# Editing a minibinder against a Cypionkella REP-associated tyrosine transposase

The surface that the binder covered on the REP-associated tyrosine transposase from Cypionkella sp. had two parts: a helical stretch near the N-terminus, where leucines and a proline lay among charged side chains, and a set of loops nearer the C-terminus that offered aromatic and aliphatic groups. The binder was a helical miniprotein of 75 residues.

Target sequence: MEQSPLTSVYFTVALRHAGDDLLVLELPRLRAAMQLTQGELAFVMPAWVVLPDHLHCIWQLPAGDADFTTRWRRIMRRFDVSLPKGPRRLAQIMGGERGIWAQDFLAEPIGSTGAMAQRMADLAQDPARHGLVEDAADWPFSSFARRGDLALA

Starting binder sequence: MRTLRELLARALEHFLRAVRSGSVDPDYVSDFFAVYRSREIAEAFEREVERIRDPRKAADLREFARRFRAYWDSR

Computed backbone of the complex, before any changes:
Amino acid sequence: MEQSPLTSVYFTVALRHAGDDLLVLELPRLRAAMQLTQGELAFVMPAWVVLPDHLHCIWQLPAGDADFTTRWRRIMRRFDVSLPKGPRRLAQIMGGERGIWAQDFLAEPIGSTGAMAQRMADLAQDPARHGLVEDAADWPFSSFARRGDLALA
Amino acid sequence: MRTLRELLARALEHFLRAVRSGSVDPDYVSDFFAVYRSREIAEAFEREVERIRDPRKAADLREFARRFRAYWDSR
Repeated sequence: MEQSPLTSVYFTVALRHAGDDLLVLELPRLRAAMQLTQGELAFVMPAWVVLPDHLHCIWQLPAGDADFTTRWRRIMRRFDVSLPKGPRRLAQIMGGERGIWAQDFLAEPIGSTGAMAQRMADLAQDPARHGLVEDAADWPFSSFARRGDLALA
Repeated sequence: MRTLRELLARALEHFLRAVRSGSVDPDYVSDFFAVYRSREIAEAFEREVERIRDPRKAADLREFARRFRAYWDSR
């Protein structure tokens, strides 16, 4: 049987305002949004790292169902709806902001074993590259964390 | 950009604020424990809870800290 490989895609998804801590502070709500969406529209997430204002991840999507745009839309809407509406969020709404996420996200198909290995290495080092920790393995909000078995989705 | 220690302290205060602002969603509590699954984090969380002087804030957080610690002690 000729088997199509899963569609592998690398993502960078960022908050609208750089320097915000929101993704780490509300990681429990992000996890819930991802897991609920995953139960409706399948994906596997073998690699991920969540930083305070952006995340990187790799999804493997089913053959014939690679609509990652719908998946991210549901995740983002669920996350947004779950957030407390405090004074900062109200000020953003009064200032005319339409959402907390950057308008676009990066989606880059991964076409080879070498490209996958490079993206894995990049994700693993991202917390150290941003100066959040000296050793990237000490960042707990990562599939590469030394001490974690946290499943974001 | 904050250090990891500062982020963990902020996450503790953020969690407390969420708990005190209204009804506690059982799924949110469960997701918090799933995210902060580290013995070292649990111990730091418990130490921070012992420093809280507000009785209502302290009582809620001590119960969550005890549950979180018991999760790790059962491992």

At the start, the binder's first helix ran from the target's Trp139 and Pro140 past Asp21 to Leu25 and Glu26, and its second helix gathered around the target's Pro28. All structures and outcomes here came from computation, and no affinity was measured. Each mutant was made from, and compared with, the best design up to that point, called the reference.

## 1. A34V and V35L

Both edits fell in the binder's second helix. Ala34 had grazed the target's Arg31 and Leu150, while Val35 had rested against its Leu27, Pro28 and Phe141. The mutant scored about level with the reference and was not kept. Val34 found no lasting contact, and Leu35 exchanged Phe141 for Arg31 and Leu150, so gains and losses may have cancelled.

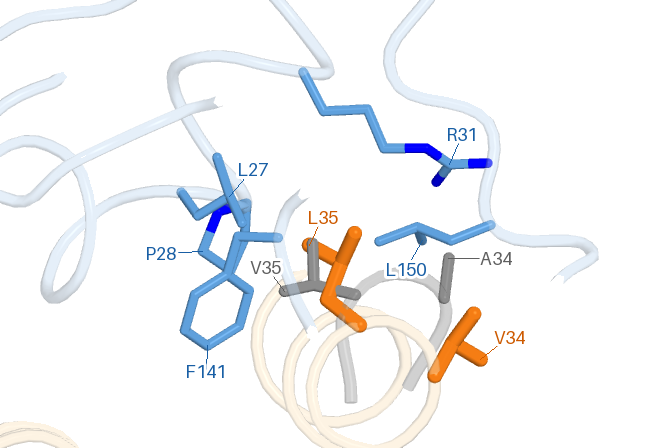
V35L and A34V, with old side chains in gray, new ones in orange, and the target's Leu27, Pro28, Arg31, Phe141 and Leu150 in blue. Here and below, any dashes link polar atoms that lie close in one sampled model; the text goes by what most predictions agree on, which may be fewer bonds.

## 2. L4Y

Leu4, early in the binder's first helix, had nestled against the target's Val133, Trp139 and Pro140. With tyrosine there the design ranked worse and was dropped. The binder could no longer be placed reliably, leaving no contacts to interpret. A long, rigid ring may have fitted this nonpolar patch less well than leucine.

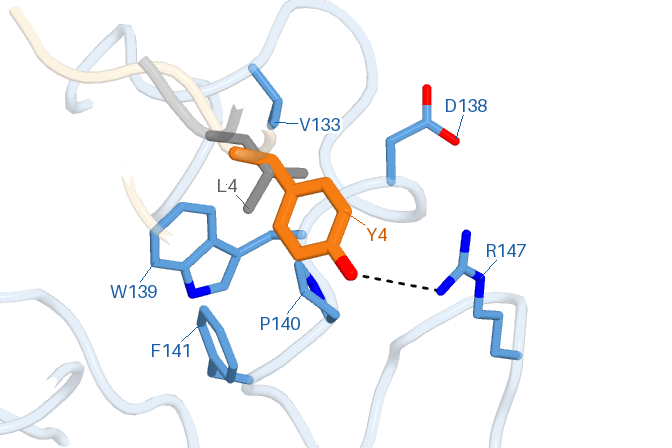
L4Y beside the target's Val133, Trp139, Pro140 and Phe141.

## 3. F32L

In the binder's second helix, Phe32 had lain against the target's Pro28. Replacing it with leucine was expected to reduce affinity, and the reference stayed. The modelled placement became uncertain. Aromatic faces often stack well on proline rings, an interaction that leucine presumably could not replace.

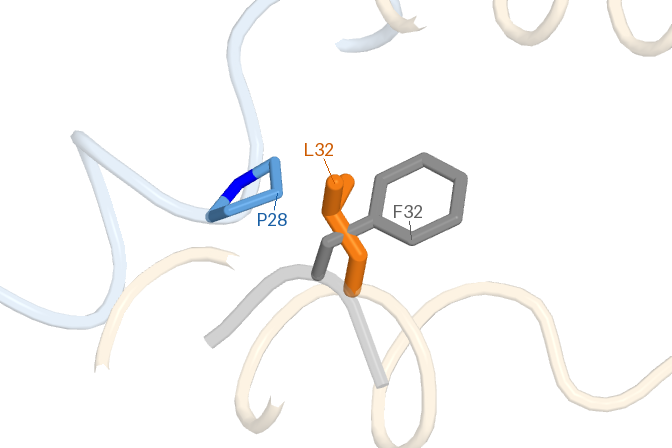
F32L next to the target's Pro28.

## 4. Y36F

The binder's Tyr36, in the loop after the second helix, had touched the target's Phe141. On removal of its hydroxyl the modelled interface improved, and this mutant became the reference. Phe36 kept Phe141 and also reached the target's Pro28. A wholly nonpolar ring probably settled more easily between these hydrophobic groups, with no hydroxyl to strip of water.

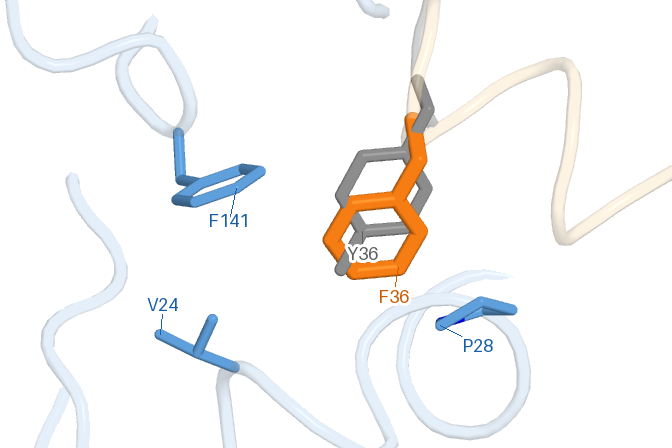
Y36F with the target's Val24, Pro28 and Phe141.

## 5. F32M

With Y36F carried forward, methionine replaced the binder's Phe32, which had leaned on the target's Pro28. The mutant scored far below the reference and was discarded. Met32 still met Pro28, but the binder's Phe36 no longer did. A flexible chain seemed a poor substitute for a flat ring that may also have supported its neighbors.

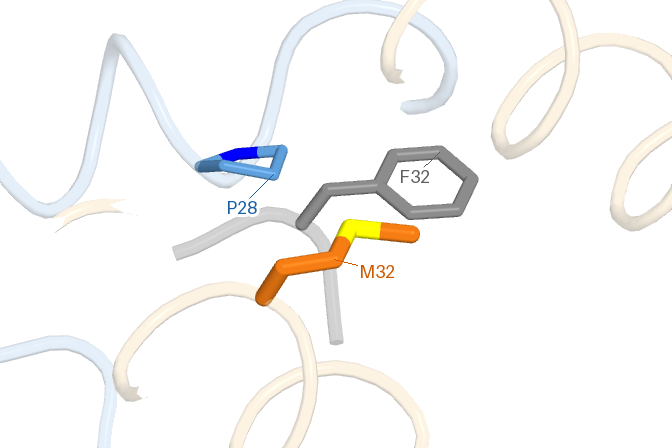
F32M and the target's Pro28.

## 6. L8G

Leu8, in the binder's first helix, had only brushed the target's Phe141. The glycine mutant ranked far worse, so leucine remained. Gly8 made no persistent contact, but losing so marginal a touch hardly explained the result. Glycine favors helices poorly and has no side chain, so the edit more likely weakened the binder's own structure.

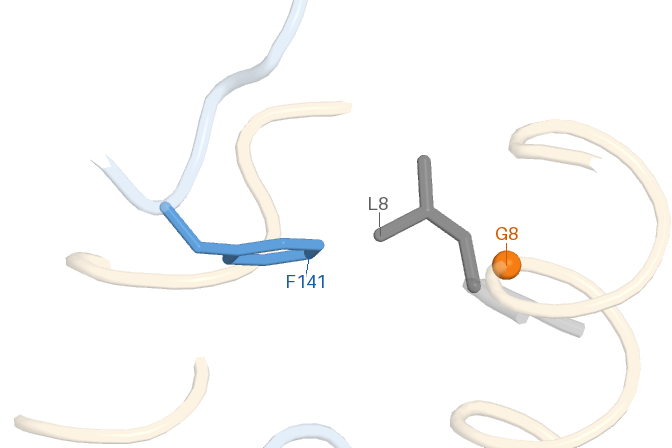
L8G near the target's Phe141.

## 7. L7Y and A11L

Along the binder's first helix, Leu7 had contacted the target's Asp21, Pro52 and Trp139, and Ala11 had just reached its Leu25. The modelled interface deteriorated sharply, and neither edit was kept. Tyr7 lost Trp139, Leu11 pressed against the target's Leu25 and Phe141, and the binder's Val35 came away from the target's Pro28. Larger side chains a turn apart may have crowded the interface, although their separate effects were unknown.

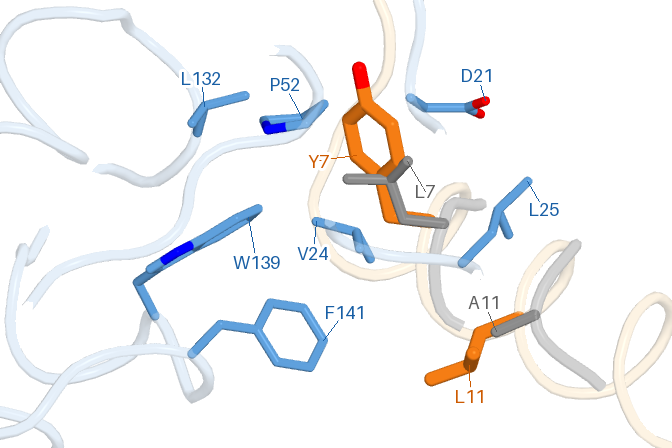
L7Y and A11L among the target's Asp21, Leu25, Pro52, Trp139 and Phe141.

## 8. L4V and F32L

In the reference, the binder's Leu4 had sat against the target's Trp139 and Pro140, and its Phe32 against the target's Pro28. Shrinking both was expected to reduce affinity greatly, and the mutant was set aside. Val4 and Leu32 retained those partners, and Leu32 added the target's Leu27, but the whole binder shifted. Its Arg2 settled against the target's Asp21 and its Leu8 against Pro140 and Phe141. Meanwhile its Tyr28 and Val35 left Pro28, and Tyr28 also lost the target's Arg29. The shift apparently loosened the second helix's hold. F32L had already fared poorly alone, while the share of L4V was unclear.

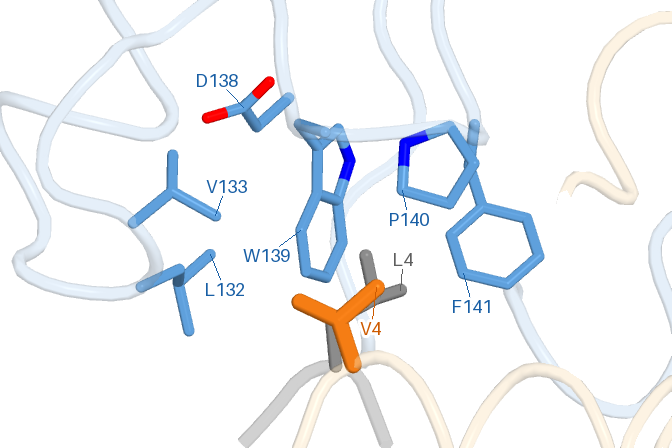
L4V with the target's Val133, Trp139, Pro140 and Phe141.

## 9. M1F

Met1, at the binder's N-terminus, had touched the target's Leu132. Phenylalanine left the ranking essentially unchanged and was not adopted. Phe1 kept Leu132 and spread onto the target's Pro52, Asp53 and His130. The added contacts brought no evident benefit, perhaps because a chain end tends to be mobile.

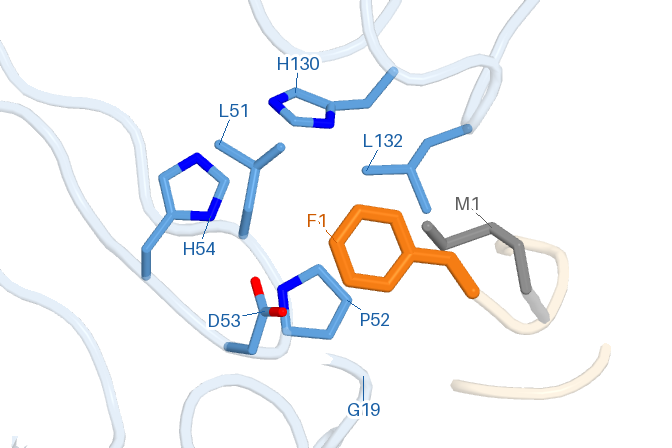
M1F near the target's Pro52, Asp53, His130 and Leu132.

## 10. D31H

The binder's Asp31, in the second helix, had bordered the target's Pro28 and formed a salt bridge with the target's Arg31. The histidine mutant was roughly equal by the score, so the reference stood. His31 lay against the target's Pro28, Arg31 and Ala32 and hydrogen-bonded to that arginine. Broader packing and the hydrogen bond plausibly made up for the lost salt bridge.

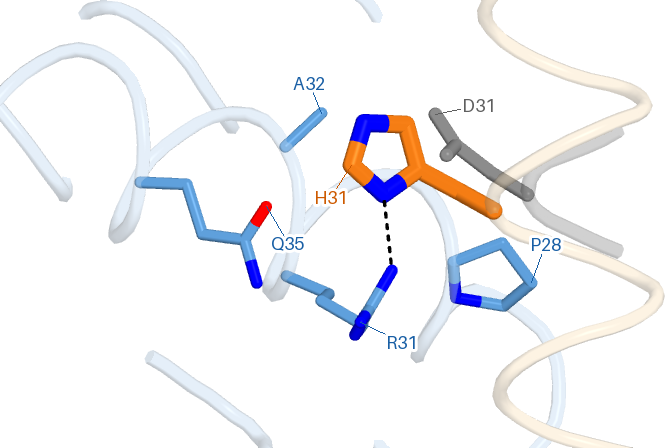
D31H facing the target's Pro28, Arg31, Ala32 and Gln35.

## 11. Y28F and F36M

Tyr28, in the binder's second helix, had covered the target's Pro28 and Arg29, while Phe36 in the following loop had met the target's Pro28 and Phe141. This mutant was far inferior by the score and went no further. No dependable arrangement of the complex emerged. The cause could have been the missing hydroxyl at position 28, the missing ring at position 36, or both.

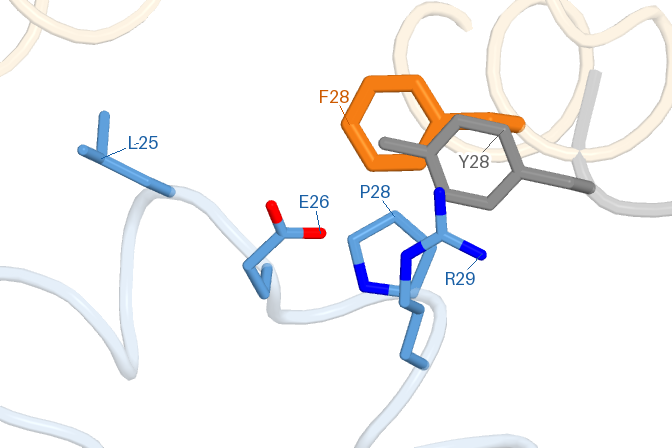
Y28F beside the target's Leu25, Glu26, Pro28 and Arg29.

## 12. L4F and Y28E

These edits put a ring in place of the binder's Leu4, which had adjoined the target's Trp139 and Pro140, and an acid in place of its Tyr28, which had adjoined the target's Pro28 and Arg29. The pair ranked far worse and was dropped. The binder's position was too uncertain to show whether Glu28 could pair with Arg29. Phenylalanine may have fitted poorly at position 4, as suspected for tyrosine, but lost aromatic packing at position 28 was also a plausible cause.

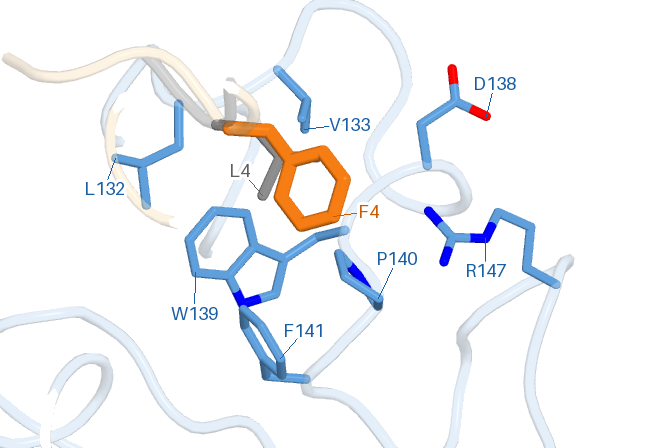
L4F with the target's Leu132, Val133, Trp139 and Pro140.

## 13. L8R

Arginine replaced the binder's Leu8, a first-helix residue that had skimmed the target's Phe141. Predicted affinity stayed about the same, and leucine was retained. Arg8 made only glancing contact with the target's Pro140, while the binder's Leu4 and Ala11 gained packing against the target's Phe141 and Leu25, respectively. Taken with L8G, this suggested that a flexible, helix-friendly side chain could serve here even when charged.

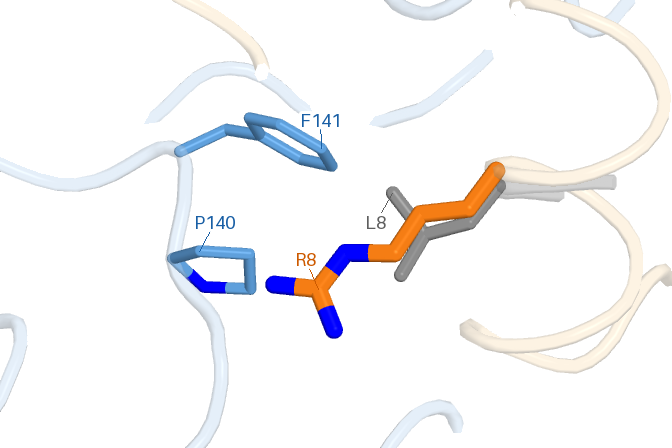
L8R near the target's Pro140 and Phe141.

## 14. F32Y

This edit added a hydroxyl to the binder's Phe32, the second-helix ring that had faced the target's Pro28. The mutant scored below the reference and was not carried forward. Tyr32 still touched Pro28, so the contacts did not explain the decline. Possibly the hydroxyl lacked room or a polar partner.

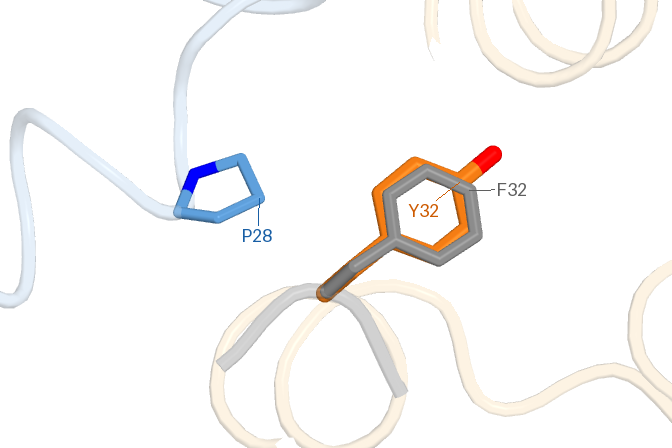
F32Y alongside the target's Pro28.

## 15. L4M and V35L

The binder's Leu4 had engaged the target's Trp139 and Pro140, and its Val35 the target's Leu27, Pro28 and Phe141. With longer side chains at both sites the modelled interface deteriorated, leaving the reference in place. Met4 added the target's Val133, Leu35 traded Phe141 for the target's Leu150, and the binder's Phe36 lost Pro28. V35L had been part of a neutral pair earlier, which cast some suspicion on the more flexible methionine, but that design had carried Val34 and Tyr36, so the comparison was inconclusive.

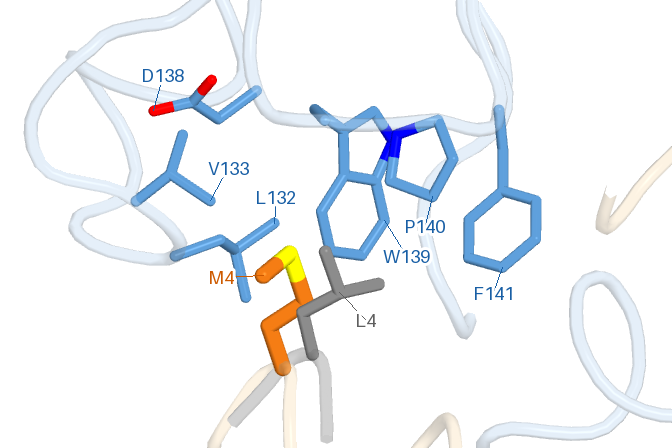
L4M beside the target's Val133, Trp139, Pro140 and Phe141.

## 16. L4S and D31F

Serine replaced the binder's Leu4, which had abutted the target's Trp139 and Pro140. Phenylalanine replaced its Asp31, which had touched the target's Pro28 and paired with Arg31. The mutant scored far below the reference and was rejected. The prediction gave no trustworthy binding geometry. A small polar serine probably left the nonpolar patch uncovered, and the target's Arg31 lost its acidic partner too, but the two effects could not be separated.

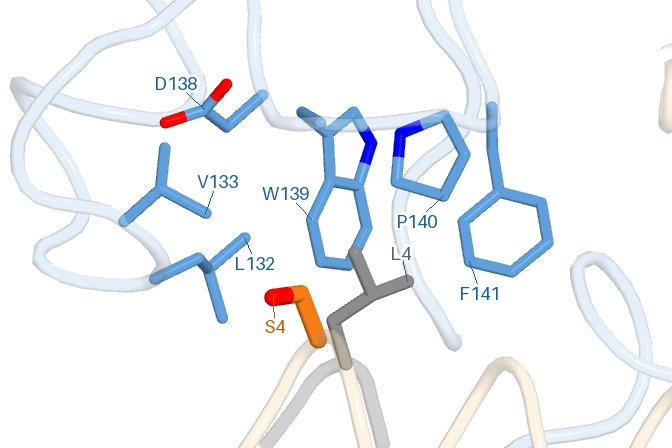
L4S near the target's Leu132, Val133, Trp139 and Pro140.

## 17. D31L and V35D

These edits moved an acidic group one turn along the binder's second helix. Asp31 had met the target's Pro28 and formed the salt bridge to Arg31, while Val35 had contacted the target's Leu27, Pro28 and Phe141. Together they were expected to enhance affinity, and the mutant became the reference.

Leu31 lay across the target's Pro28, Arg31 and Ala32, and Asp35 took over the salt bridge while staying against Leu27 and Phe141. Elsewhere, the binder's Arg5 reached the target's Ala153, its Leu7 reached the target's Val24, and its Phe36 exchanged Pro28 for the target's Leu150. The swap seemed to widen nonpolar packing while preserving the charge pair, though neither edit was tested alone.

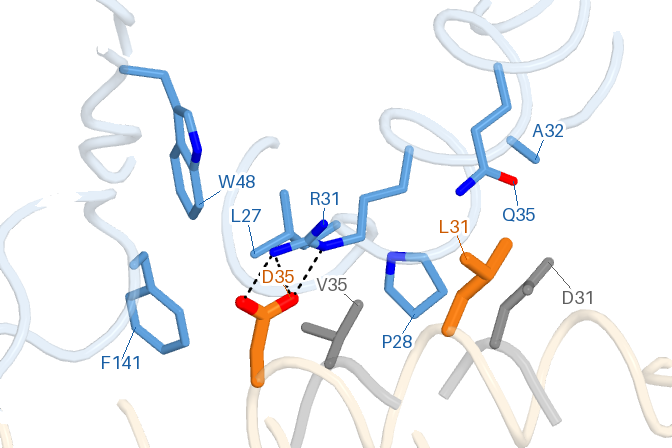
V35D and D31L with the target's Leu27, Pro28, Arg31, Ala32 and Phe141.

## 18. L8F and S23E

In the new reference, Leu8 of the binder's first helix had lightly touched the target's Phe141 and Leu150, and Ser23, in a binder loop, had made no stable contact. The mutant was far inferior by the score, and neither edit was retained. Phe8 pressed onto the target's Pro140 and Phe141, while Glu23 found no regular partner. The binder's Asp35 moved from Phe141 to the target's Pro28 and Leu150, and its Arg5 and His14 lost their packing against the target's Ala153 and Glu26, respectively. The rigid ring may have displaced these contacts, though an effect of S23E on the binder's loop could not be excluded.

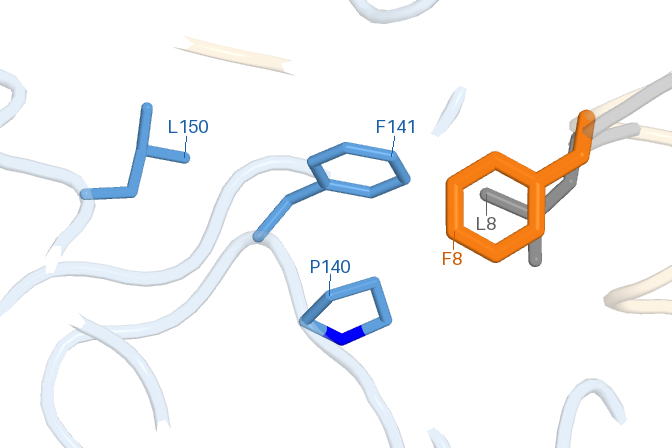
L8F beside the target's Pro140, Phe141 and Leu150.

## The final design

The best design overall was mutant 17, carrying D31L, V35D and Y36F. It ranked far better than the starting binder, and its interface was predicted with confidence.

Final binder sequence: MRTLRELLARALEHFLRAVRSGSVDPDYVSLFFADFRSREIAEAFEREVERIRDPRKAADLREFARRFRAYWDSR

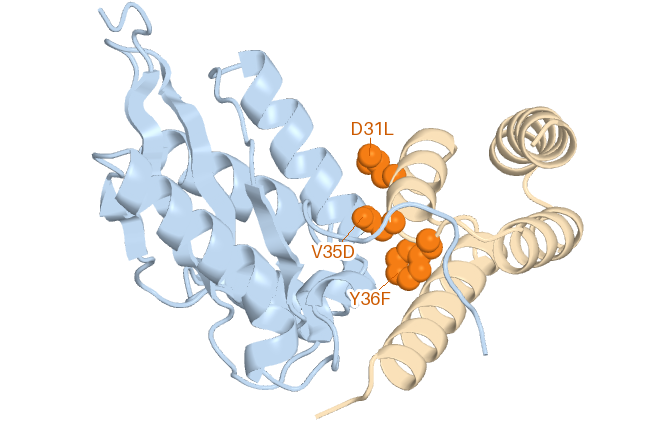
The whole final complex, with the target in pale blue, the binder in pale orange and the side chains that differ from the start as orange spheres.

## What this target wanted from a binder

Around the target's Pro28 and Phe141, the predictions favored plain aromatic rings. At binder position 32, phenylalanine ranked better than leucine, methionine and tyrosine, and at position 36 it ranked better than tyrosine. They also favored a polar partner for the target's Arg31, best supplied by aspartate at binder position 35 together with leucine at 31. The binder's Tyr28 appeared worth keeping, although it was only ever changed alongside another residue.

On the binder's first helix, the predictions favored leucine at positions 4 and 7, against the patch around the target's Trp139, with most of that evidence coming from paired edits. The binder's Arg2 and Arg10 formed salt bridges with the target's Asp21, and its His14 hydrogen-bonded to the target's Glu26, but these positions went untested.

The predictions argued against tyrosine at binder position 4 and glycine at 8, and less directly against other bulky replacements along that face of the helix. Extra contacts alone were a poor guide: those at the N-terminus made no evident difference, and those gained by enlarging first-helix residues often came with losses elsewhere.